Sequence changes and predicted interface contacts in a 90-residue minibinder against a Bacteroidota peptidase

The binder covers a largely basic face of the target, a peptidase domain from Bacteroidota. Arginine and lysine side chains dominate this face. Exposed strand edges offer backbone hydrogen bonds, and a loop rich in small and polar residues lies at one side. No experiment was involved: the structures, and every statement of better or worse binding, are computational predictions.

Target sequence: MKSNIKKNYVLGRVDKIDLPDLELFDLDAKIDTGAYSSSIHCHNIEIEKVNGKEILKCNLLDPKHPVYNEKVFRFDDFTRTRVKSSNGQVQKRFLIRTDILLFGNRFSTDFTLNDRQEMKYPILLGRKLLRQGFVVDVKQFNRSFRRKSKLEADNK

Starting binder sequence: QNLYRNILVEGVKKKDLKKLKKEIKKAEKEYGIEIELLAIGPYGGKNKKMLEYEVKSKDAKKAEKIIKKIAKRLKIKAKIRVRPYDGDDQ

The two are predicted to dock like this:
């Protein structure tokens, strides 16, 4: 409707984001222009067969992250994919789809499940998401989170 | 212009992780440069790891030299690389 909204949202080097359908909020995320796919830190990946259908089970986030819980997440609509890791090796990973909240808007995107031992930022946001209307200014930080915080304060 | 670089420290044995991380953190304070640990992941096998650090571009050469010196002092066999790339790619 408004053509002036075609302006790109500005993301910084890092932010705090929400994954509302997973009930995960204020997640530490790094904007990763060097990666095509976004990723989410995971642990204990298992495939369970129930009546011939595959269910992916895992724990999400880094155990040291403040919002980490021991919830076992279950996905029946996952896919398998191949990614080239930062060390140049091709790895097989699972891919899930879920919405992310940024600047008060929902964006549908994919996350590969990143089974590393430690991750300071459990969410890495790649170019596939960024192409939906974001530009990156590495001098900035928490722009989406600060907007969310101001809106919450102003609603009082 | 890219304001940050990644430094990958590859092939570190599990037993050496704690000592290496501690000495790099000490050097961060000693030299007054930020060398932020982003991730630890697998490298070629279950007993070897890769550490991924982020530094400002202006500090990258100095940080690389510092990390190499620490690894040599600690007798840690590792490959150290500086890259602008800080994530996975397809």
């Amino acid at each position: 409707m408004k053509s002036n909204i075609k302006k790109n949202y500005v993301l910084g080097r890092v932010d705090k984001i929400d994954l509302p359908d997973l009930e995960l909020f204020d997640l530490d995320a790094k904007i990763d222009t060097g990666a095509y796919s976004s990723s989410i830190h995971c642990h204990n990946i298992e495939i369970e067969k129930v009546n011939g259908k595959e269910i992916l089970k895992c724990n999400l986030l880094d155990p040291k992250h403040p919002v980490y819980n021991e919830k076992v997440f279950r996905f029946d609509d996952f896919t398998r994919t191949r990614v080239k890791s930062s060390n140049g090796q091709v790895q097989k990973r699972f891919l899930i789809r879920t919405d992310i909240l940024l600047f008060g808007n929902r964006f549908s995107t994919d996350f590969t499940l990143n089974d590393r031992q430690e991750m300071k930022y459990p969410i890495l946001l790649g170019r596939k998401l960024l192409r939906q209307g974001f530009v990156v200014d590495v001098k900035q930080f928490n722009r989406s989170f600060r907007r969310k915080s101001k809106l919450e304060a102003d609603n009082k | 212009q890219n304001l940050y670089r990644n430094i990958l420290v590859e092939g570190v044995k599990k037993k050496d992780l704690k000592k290496l991380k501690k000495e790099i953190k000490k050097a961060e304070k000693e030299y007054g440069i930020e060398i932020e640990l982003l991730a630890i992941g697998p490298y070629g096998g279950k007993n070897k790891k890769m550490l991924e650090y982020e530094v400002k571009s202006k500090d990258a050469k100095k940080a690389e030299k510092i990390i190499k010196k620490i690894a040599k002092r600690l007798k840690i066999k590792a490959k150290i690389r500086v890259r602008p790339y800080d994530g996975d790619d397809q």

In the starting model, binder strand 2 ran along target residues 117 to 121, with backbone hydrogen bonds from L38 to K120 and from I40 to Q117 and E118. Binder acids faced target bases: E36 and E54 paired with R13, E54 also with K30, E52 with R116, and D88 with R93 and R116. The C-terminal loop, including Y85, D88 and D89, lay along target residues 34 and 84 to 86. Each mutant below was built on the parent sequence, meaning the best design so far, and replaced it only if predicted to be better.

The first mutant was L37Y/K49N. On the parent, L37 in strand 2 made only slight contact with target E118 and K120, while K49, in a loop, hydrogen-bonded to Q117. The double mutant scored above the parent and became the new parent sequence. Y37 now hydrogen-bonded to E118 and lay against K120, whereas N49 made only light contact with Q117. A plausible reason is that tyrosine adds a polar group and an aromatic ring beside two charged residues, though the two substitutions were not separated.

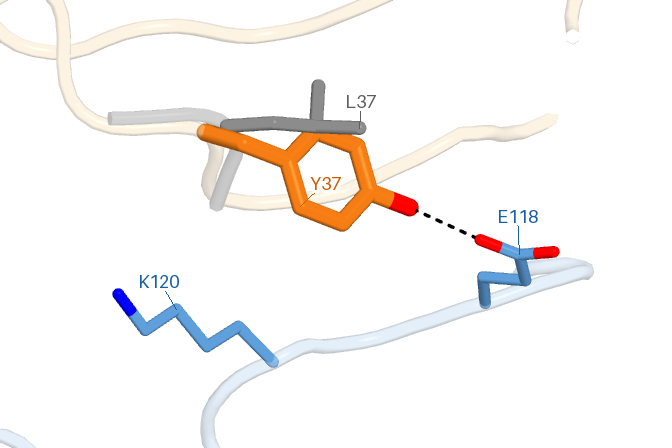
Close-up of L37Y with target residues E118 and K120; the old side chain is gray, the new one orange and the target blue. Dashes in these pictures mark polar contacts in a single prediction; the text counts only contacts that most of the models share.

E52K/E54R reversed two charges on strand 3. In the parent, E52 hydrogen-bonded to S86 and formed a salt bridge with R116, and E54 bridged R13 and K30. The mutant was predicted to be strongly deleterious, and the parent was kept. The model gave no reliable placement of the binder, so no new contacts can be read. Placing lysine and arginine opposite target bases probably replaced attraction with repulsion.

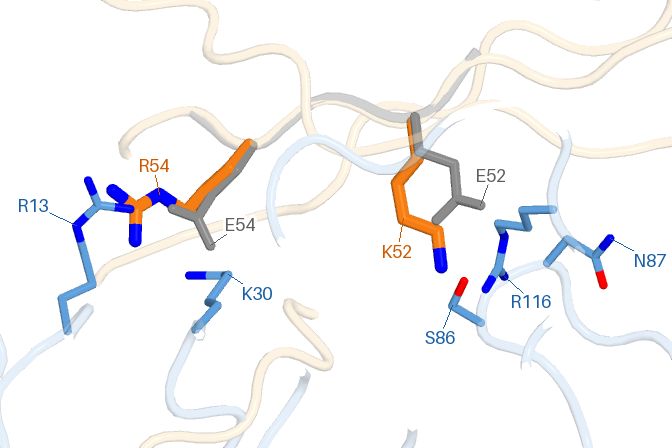
Close-up of E52K and E54R, with the variant laid onto the earlier design's pose, and target residues R13, K30, S86, N87 and R116.

Y37R/E54F changed the new tyrosine, with its contacts to E118 and K120, and the same glutamate that bridged R13 and K30. It came out far behind in the prediction and was dropped. Again the binder was not placed with confidence. Phenylalanine cannot supply the negative charge that E54 offered two target bases, which may account for part of the loss; the share due to Y37R is unknown.

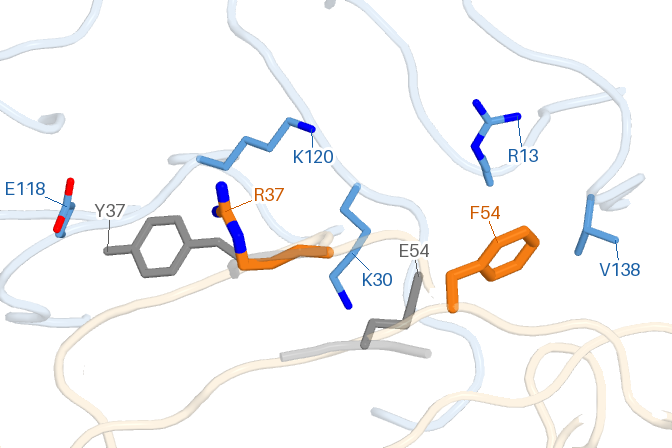
Close-up of Y37R and E54F with target residues R13, K30, E118, K120 and V138.

The next mutant combined Y37L, A39M, K46E and D89N. Y37 held E118 and K120, A39 on the same strand touched M119, K46 had no lasting target contact, and D89 in the C-terminal loop paired backbone to backbone with K84. The mutant scored below the parent, which was retained. L37 made only faint contact with E118 and K120, M39 reached R116 as well as M119, E46 still touched nothing steadily, and N89 came only near R127. The salt bridge from E52 to R116 was also lost. Losing the polar group of Y37 may have contributed, but four substitutions were made together.

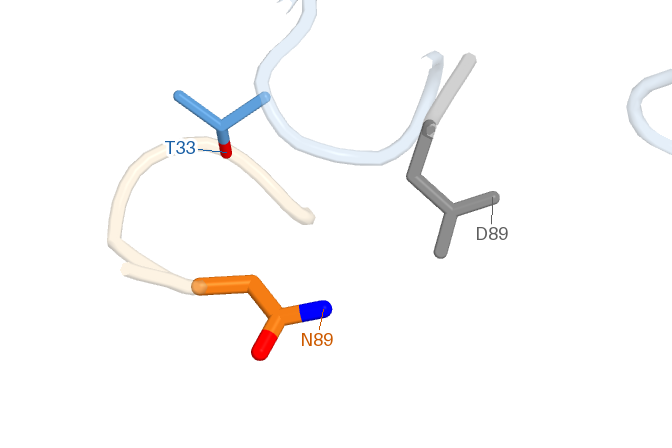
Close-up of D89N, with the old binder laid onto the new pose, and target residue T33.

Y4V/I40F altered two strands. Y4 on strand 1 lightly touched R13; I40 on strand 2 lay against Q117 and E118 and shared backbone hydrogen bonds with both. This mutant was predicted to be markedly deleterious, leaving the parent unchanged. No trustworthy docked arrangement emerged. The larger phenylalanine ring may have fitted poorly beside the paired strand, but the contacts cannot confirm this.

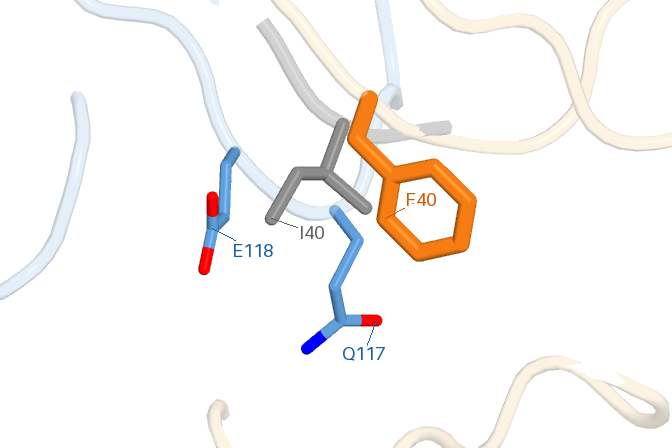
Close-up of I40F with target residues Q117 and E118.

In E54L/R83Y, the glutamate that bridged R13 and K30 was replaced together with R83 on strand 4, whose side chain hydrogen-bonded to the backbone of S86. The result fell far below the parent, so neither substitution was carried forward. The binder's position was once more uncertain. Leucine, like phenylalanine before it, leaves R13 and K30 without their acidic partner, a likely factor; the effect of R83Y cannot be isolated.

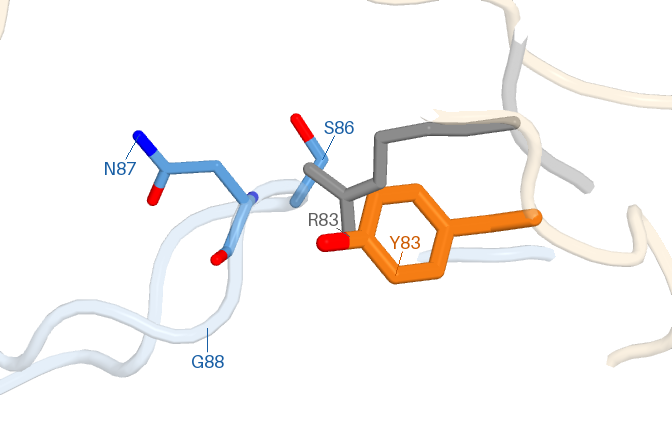
Close-up of R83Y with target residues S86, N87 and G88.

E36M/I40T/P42R/D89N touched four positions. E36 on strand 2 bridged R13 and K120 and hydrogen-bonded to Y121, I40 lay against Q117 and E118, P42 in the following loop brushed N87, and D89 paired with the backbone of K84. The mutant came out far ahead in the prediction and became the parent. M36 rested against R13, while E34 gained a salt bridge to that arginine. T40 kept the backbone bonds, and R42 lay against Q117. N89 kept its pairing with K84 and added side-chain hydrogen bonds to R127 and to the backbone of G34 and Y36. The neutral, polar asparagine seems well suited to that mixed loop, although the gain belongs to the set.

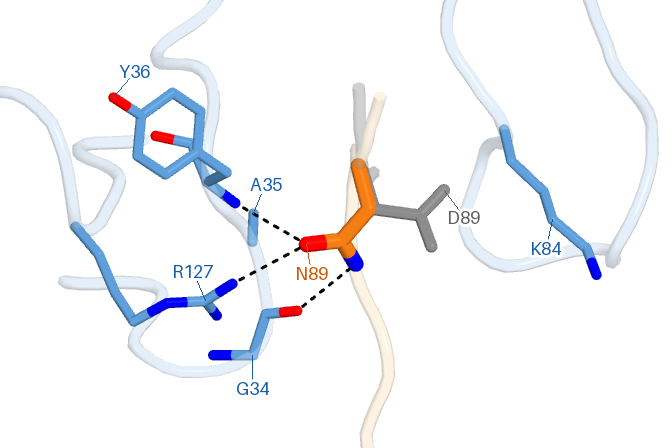
Close-up of D89N with target residues G34, A35, Y36, K84 and R127.

G41T/E52D was tried next. G41, in the loop after strand 2, lightly touched R116 and Q117; E52 bridged R116, lay against it and hydrogen-bonded to S86. The mutant was predicted to be deleterious, and the parent stood. T41 now leaned on R116, and D52 kept both its salt bridge and its hydrogen bond to S86, but not the broader contact with R116. N49 lost its hydrogen bond to Q117. Aspartate's shorter side chain may cover the arginine less fully.

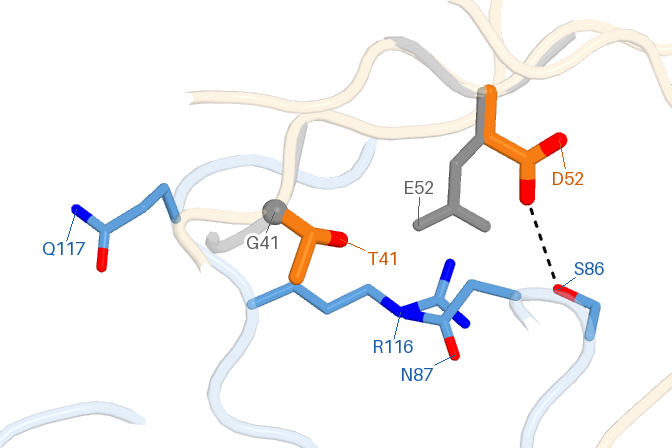
Close-up of E52D and G41T with target residues S86, N87, R116 and Q117.

A39L/G41V/R42L/E54D placed three bulkier or greasier residues along the strand 2 edge and its loop, and shortened an acid. A39 had touched M119, G41 had grazed R116 and Q117, R42 had lain against Q117, and E54 had bridged R13 and K30. The mutant scored far below the parent and was discarded. Its placement was unreliable, so no contact explains the drop. Crowding near the strand edge is one possibility, and a shorter reach at position 54 is another.

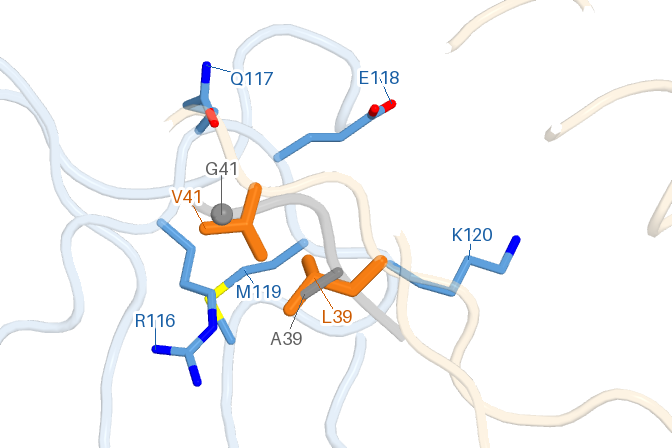
Close-up of A39L and G41V, with the variant laid onto the earlier design's pose, and target residues R116, Q117, E118, M119 and K120.

Y37L/L38R/G41Y/D88N changed three residues around strand 2 and one in the C-terminal loop. Y37 contacted E118 and K120; L38 lay against K30 and paired with the K120 backbone; G41 made slight contact with R116 and Q117. D88 bridged R93, touched V83 and shared backbone bonds with Y36 and S37. The prediction put this mutant far behind, and the parent remained. The binder settled in a different pose: L37 was close to D115, R38 bridged D115, Y41 lay against target I47, and N88 was near V90. Arginine at 38 may have favored the acidic D115 over the original site beside K30, but the shift cannot be assigned to one substitution.

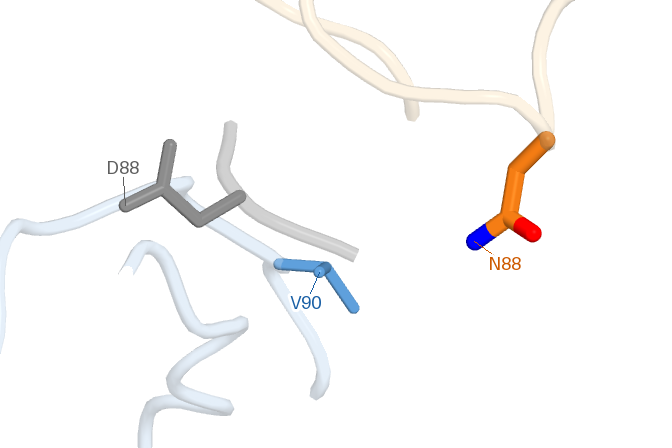
Close-up of D88N, with the old binder laid onto the new pose, and target residue V90.

Y4I/E54S/D86E/D88N removed the aromatic ring that lay against R13, the acid bridging R13 and K30, and the charge of D88 facing R93; D86 had only lightly touched G34 and S86. The mutant was predicted to be severely deleterious and was not kept. The docked position could not be trusted. Losing two negative charges opposite target bases is the simplest likely reason.

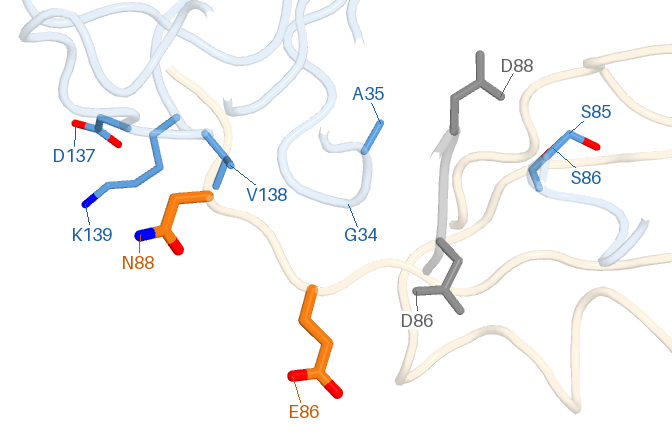
Close-up of D88N and D86E, with the variant laid onto the earlier design's pose, and target residues G34, A35, S85, S86, D137, V138 and K139.

M36F/L38I/D86E/D88I again involved both strand 2 and the C-terminal loop. M36 lay against R13, L38 against K30, D86 near G34 and S86, and D88 bridged R93. This mutant also came out far behind, and the parent was kept. F36 reached R13, K30 and Y121, I38 preserved the contacts of L38, and E86 stayed lightly engaged with the loop. I88, however, lay against L124 and made a backbone hydrogen bond to D32, while N89 lost its bonds to G34, Y36 and K84. Isoleucine cannot pair with R93, which probably mattered more than the preserved strand contacts.

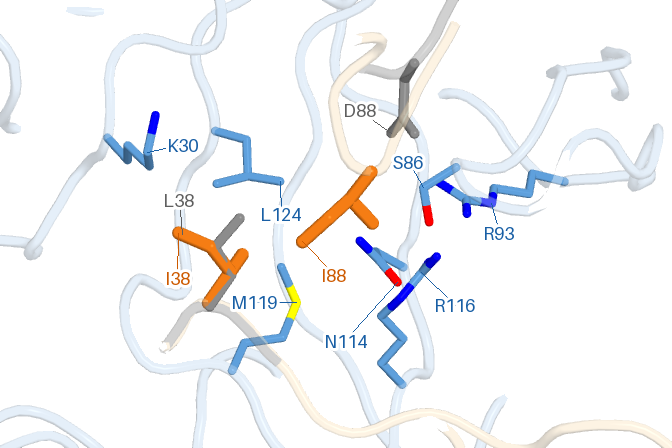
Close-up of D88I and L38I, with the old binder laid onto the new pose, and target residues K30, S86, R93, N114, R116, M119 and L124.

R42P/N49K restored the starting residues at two loop positions. R42 lay against Q117, and N49 hydrogen-bonded to it. The mutant scored far below the parent, which was retained. K49 still hydrogen-bonded to Q117, but P42 had no lasting target contact; Y85 no longer touched G34, and D88 lost its backbone bond to S37. The shorter proline probably could not replace the reach of arginine, though this alone hardly explains so large a drop.

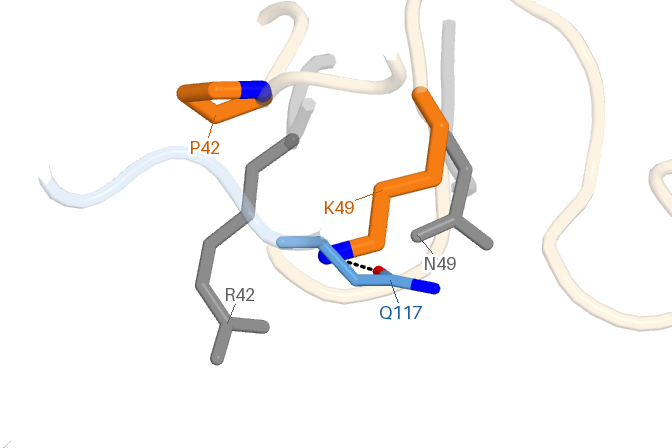
Close-up of N49K and R42P with target residue Q117.

D86E/D88N tested the C-terminal loop without changes elsewhere. D86 lightly touched G34 and S86; D88 bridged R93, touched V83 and paired with the backbone of Y36 and S37. The pair was predicted to be deleterious, and the parent was unchanged. E86 stayed near G34 and S85, while N88 only skimmed Y36 and V83. N89 lost its bonds to R127 and to the backbone of G34. Asparagine lacks the charge needed for a salt bridge with R93, a likely reason for the loss.

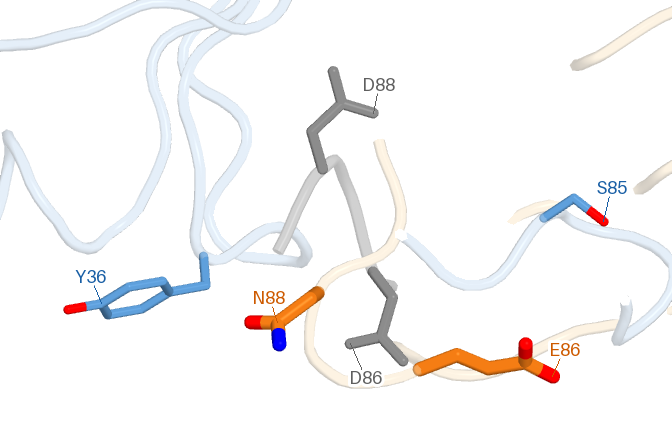
Close-up of D88N and D86E, with the old binder laid onto the new pose, and target residues Y36 and S85.

T40L/R42Y returned to the end of strand 2 and its loop. T40 held Q117 and E118 through its backbone, and R42 lay against Q117. The mutant was predicted to be beneficial and became the parent. L40 kept the backbone bonds and added side-chain contact with Q117 and E118. Y42 hydrogen-bonded to Q91, R93 and R116, lay against Q91, D115 and R116, and made a backbone bond to Q117. Contacts from Y37 to K120 and from N49 to Q117 were lost. Tyrosine's combination of ring and polar group probably suits this mixed patch better than another positive charge.

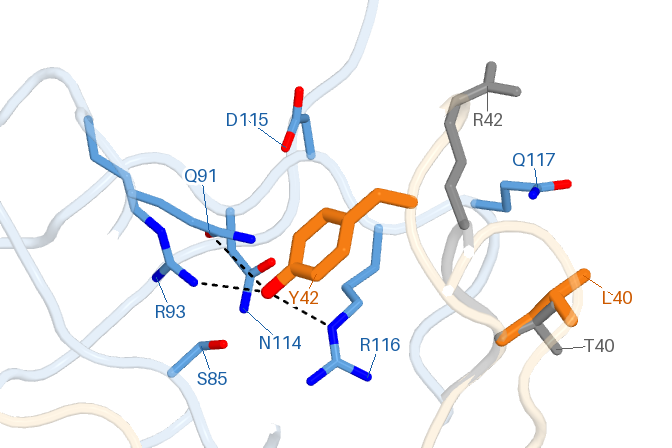
Close-up of R42Y and T40L with target residues S85, Q91, R93, N114, D115, R116 and Q117.

The T40L/R42Y mutant was the best design overall, with a confidently predicted interface and a score far above the starting design. It carries E36M, L37Y, I40L, P42Y, K49N and D89N.

Final binder sequence: QNLYRNILVEGVKKKDLKKLKKEIKKAEKEYGIEIMYLALGYYGGKNKNMLEYEVKSKDAKKAEKIIKKIAKRLKIKAKIRVRPYDGDNQ

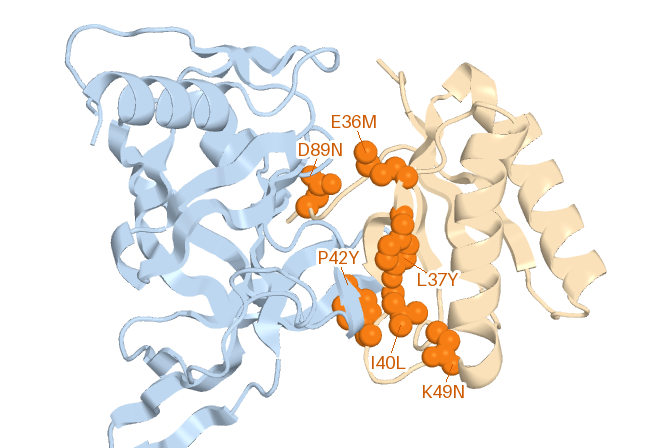
The whole final complex, with the target pale blue, the binder pale orange and the side chains that differ from the start shown as orange spheres.

For this target, the predictions favor acids facing its bases. Position 54 appears to need glutamate for R13 and K30: arginine, phenylalanine, leucine, aspartate and serine all occurred in much weaker mutants, though never alone. Glutamate at 52 serves R116 and S86, and aspartate at 88 serves R93; the substitutions tried there also came only in losing combinations. Along strand 2, the predictions favor tyrosine at 37 for E118, leucine at 38 beside K30, and leucine at 40 over Q117 and E118, with the backbone pairing intact. Position 36 accepted methionine against R13 while E34 supplied a charge nearby. Small residues at 39 and 41 look prudent, since every larger one tried there was in a losing set. Tyrosine at 42 offers both ring and polar contacts to Q91, R93 and R116, and asparagine at 89 suits the loop around G34, Y36 and R127, although it also appeared in one weaker combination. Position 49 seems less critical, as its bond to Q117 was absent from the best design. Above all, the predictions advise against placing positive charge opposite R13, K30 and R116, or removing the acids that face them.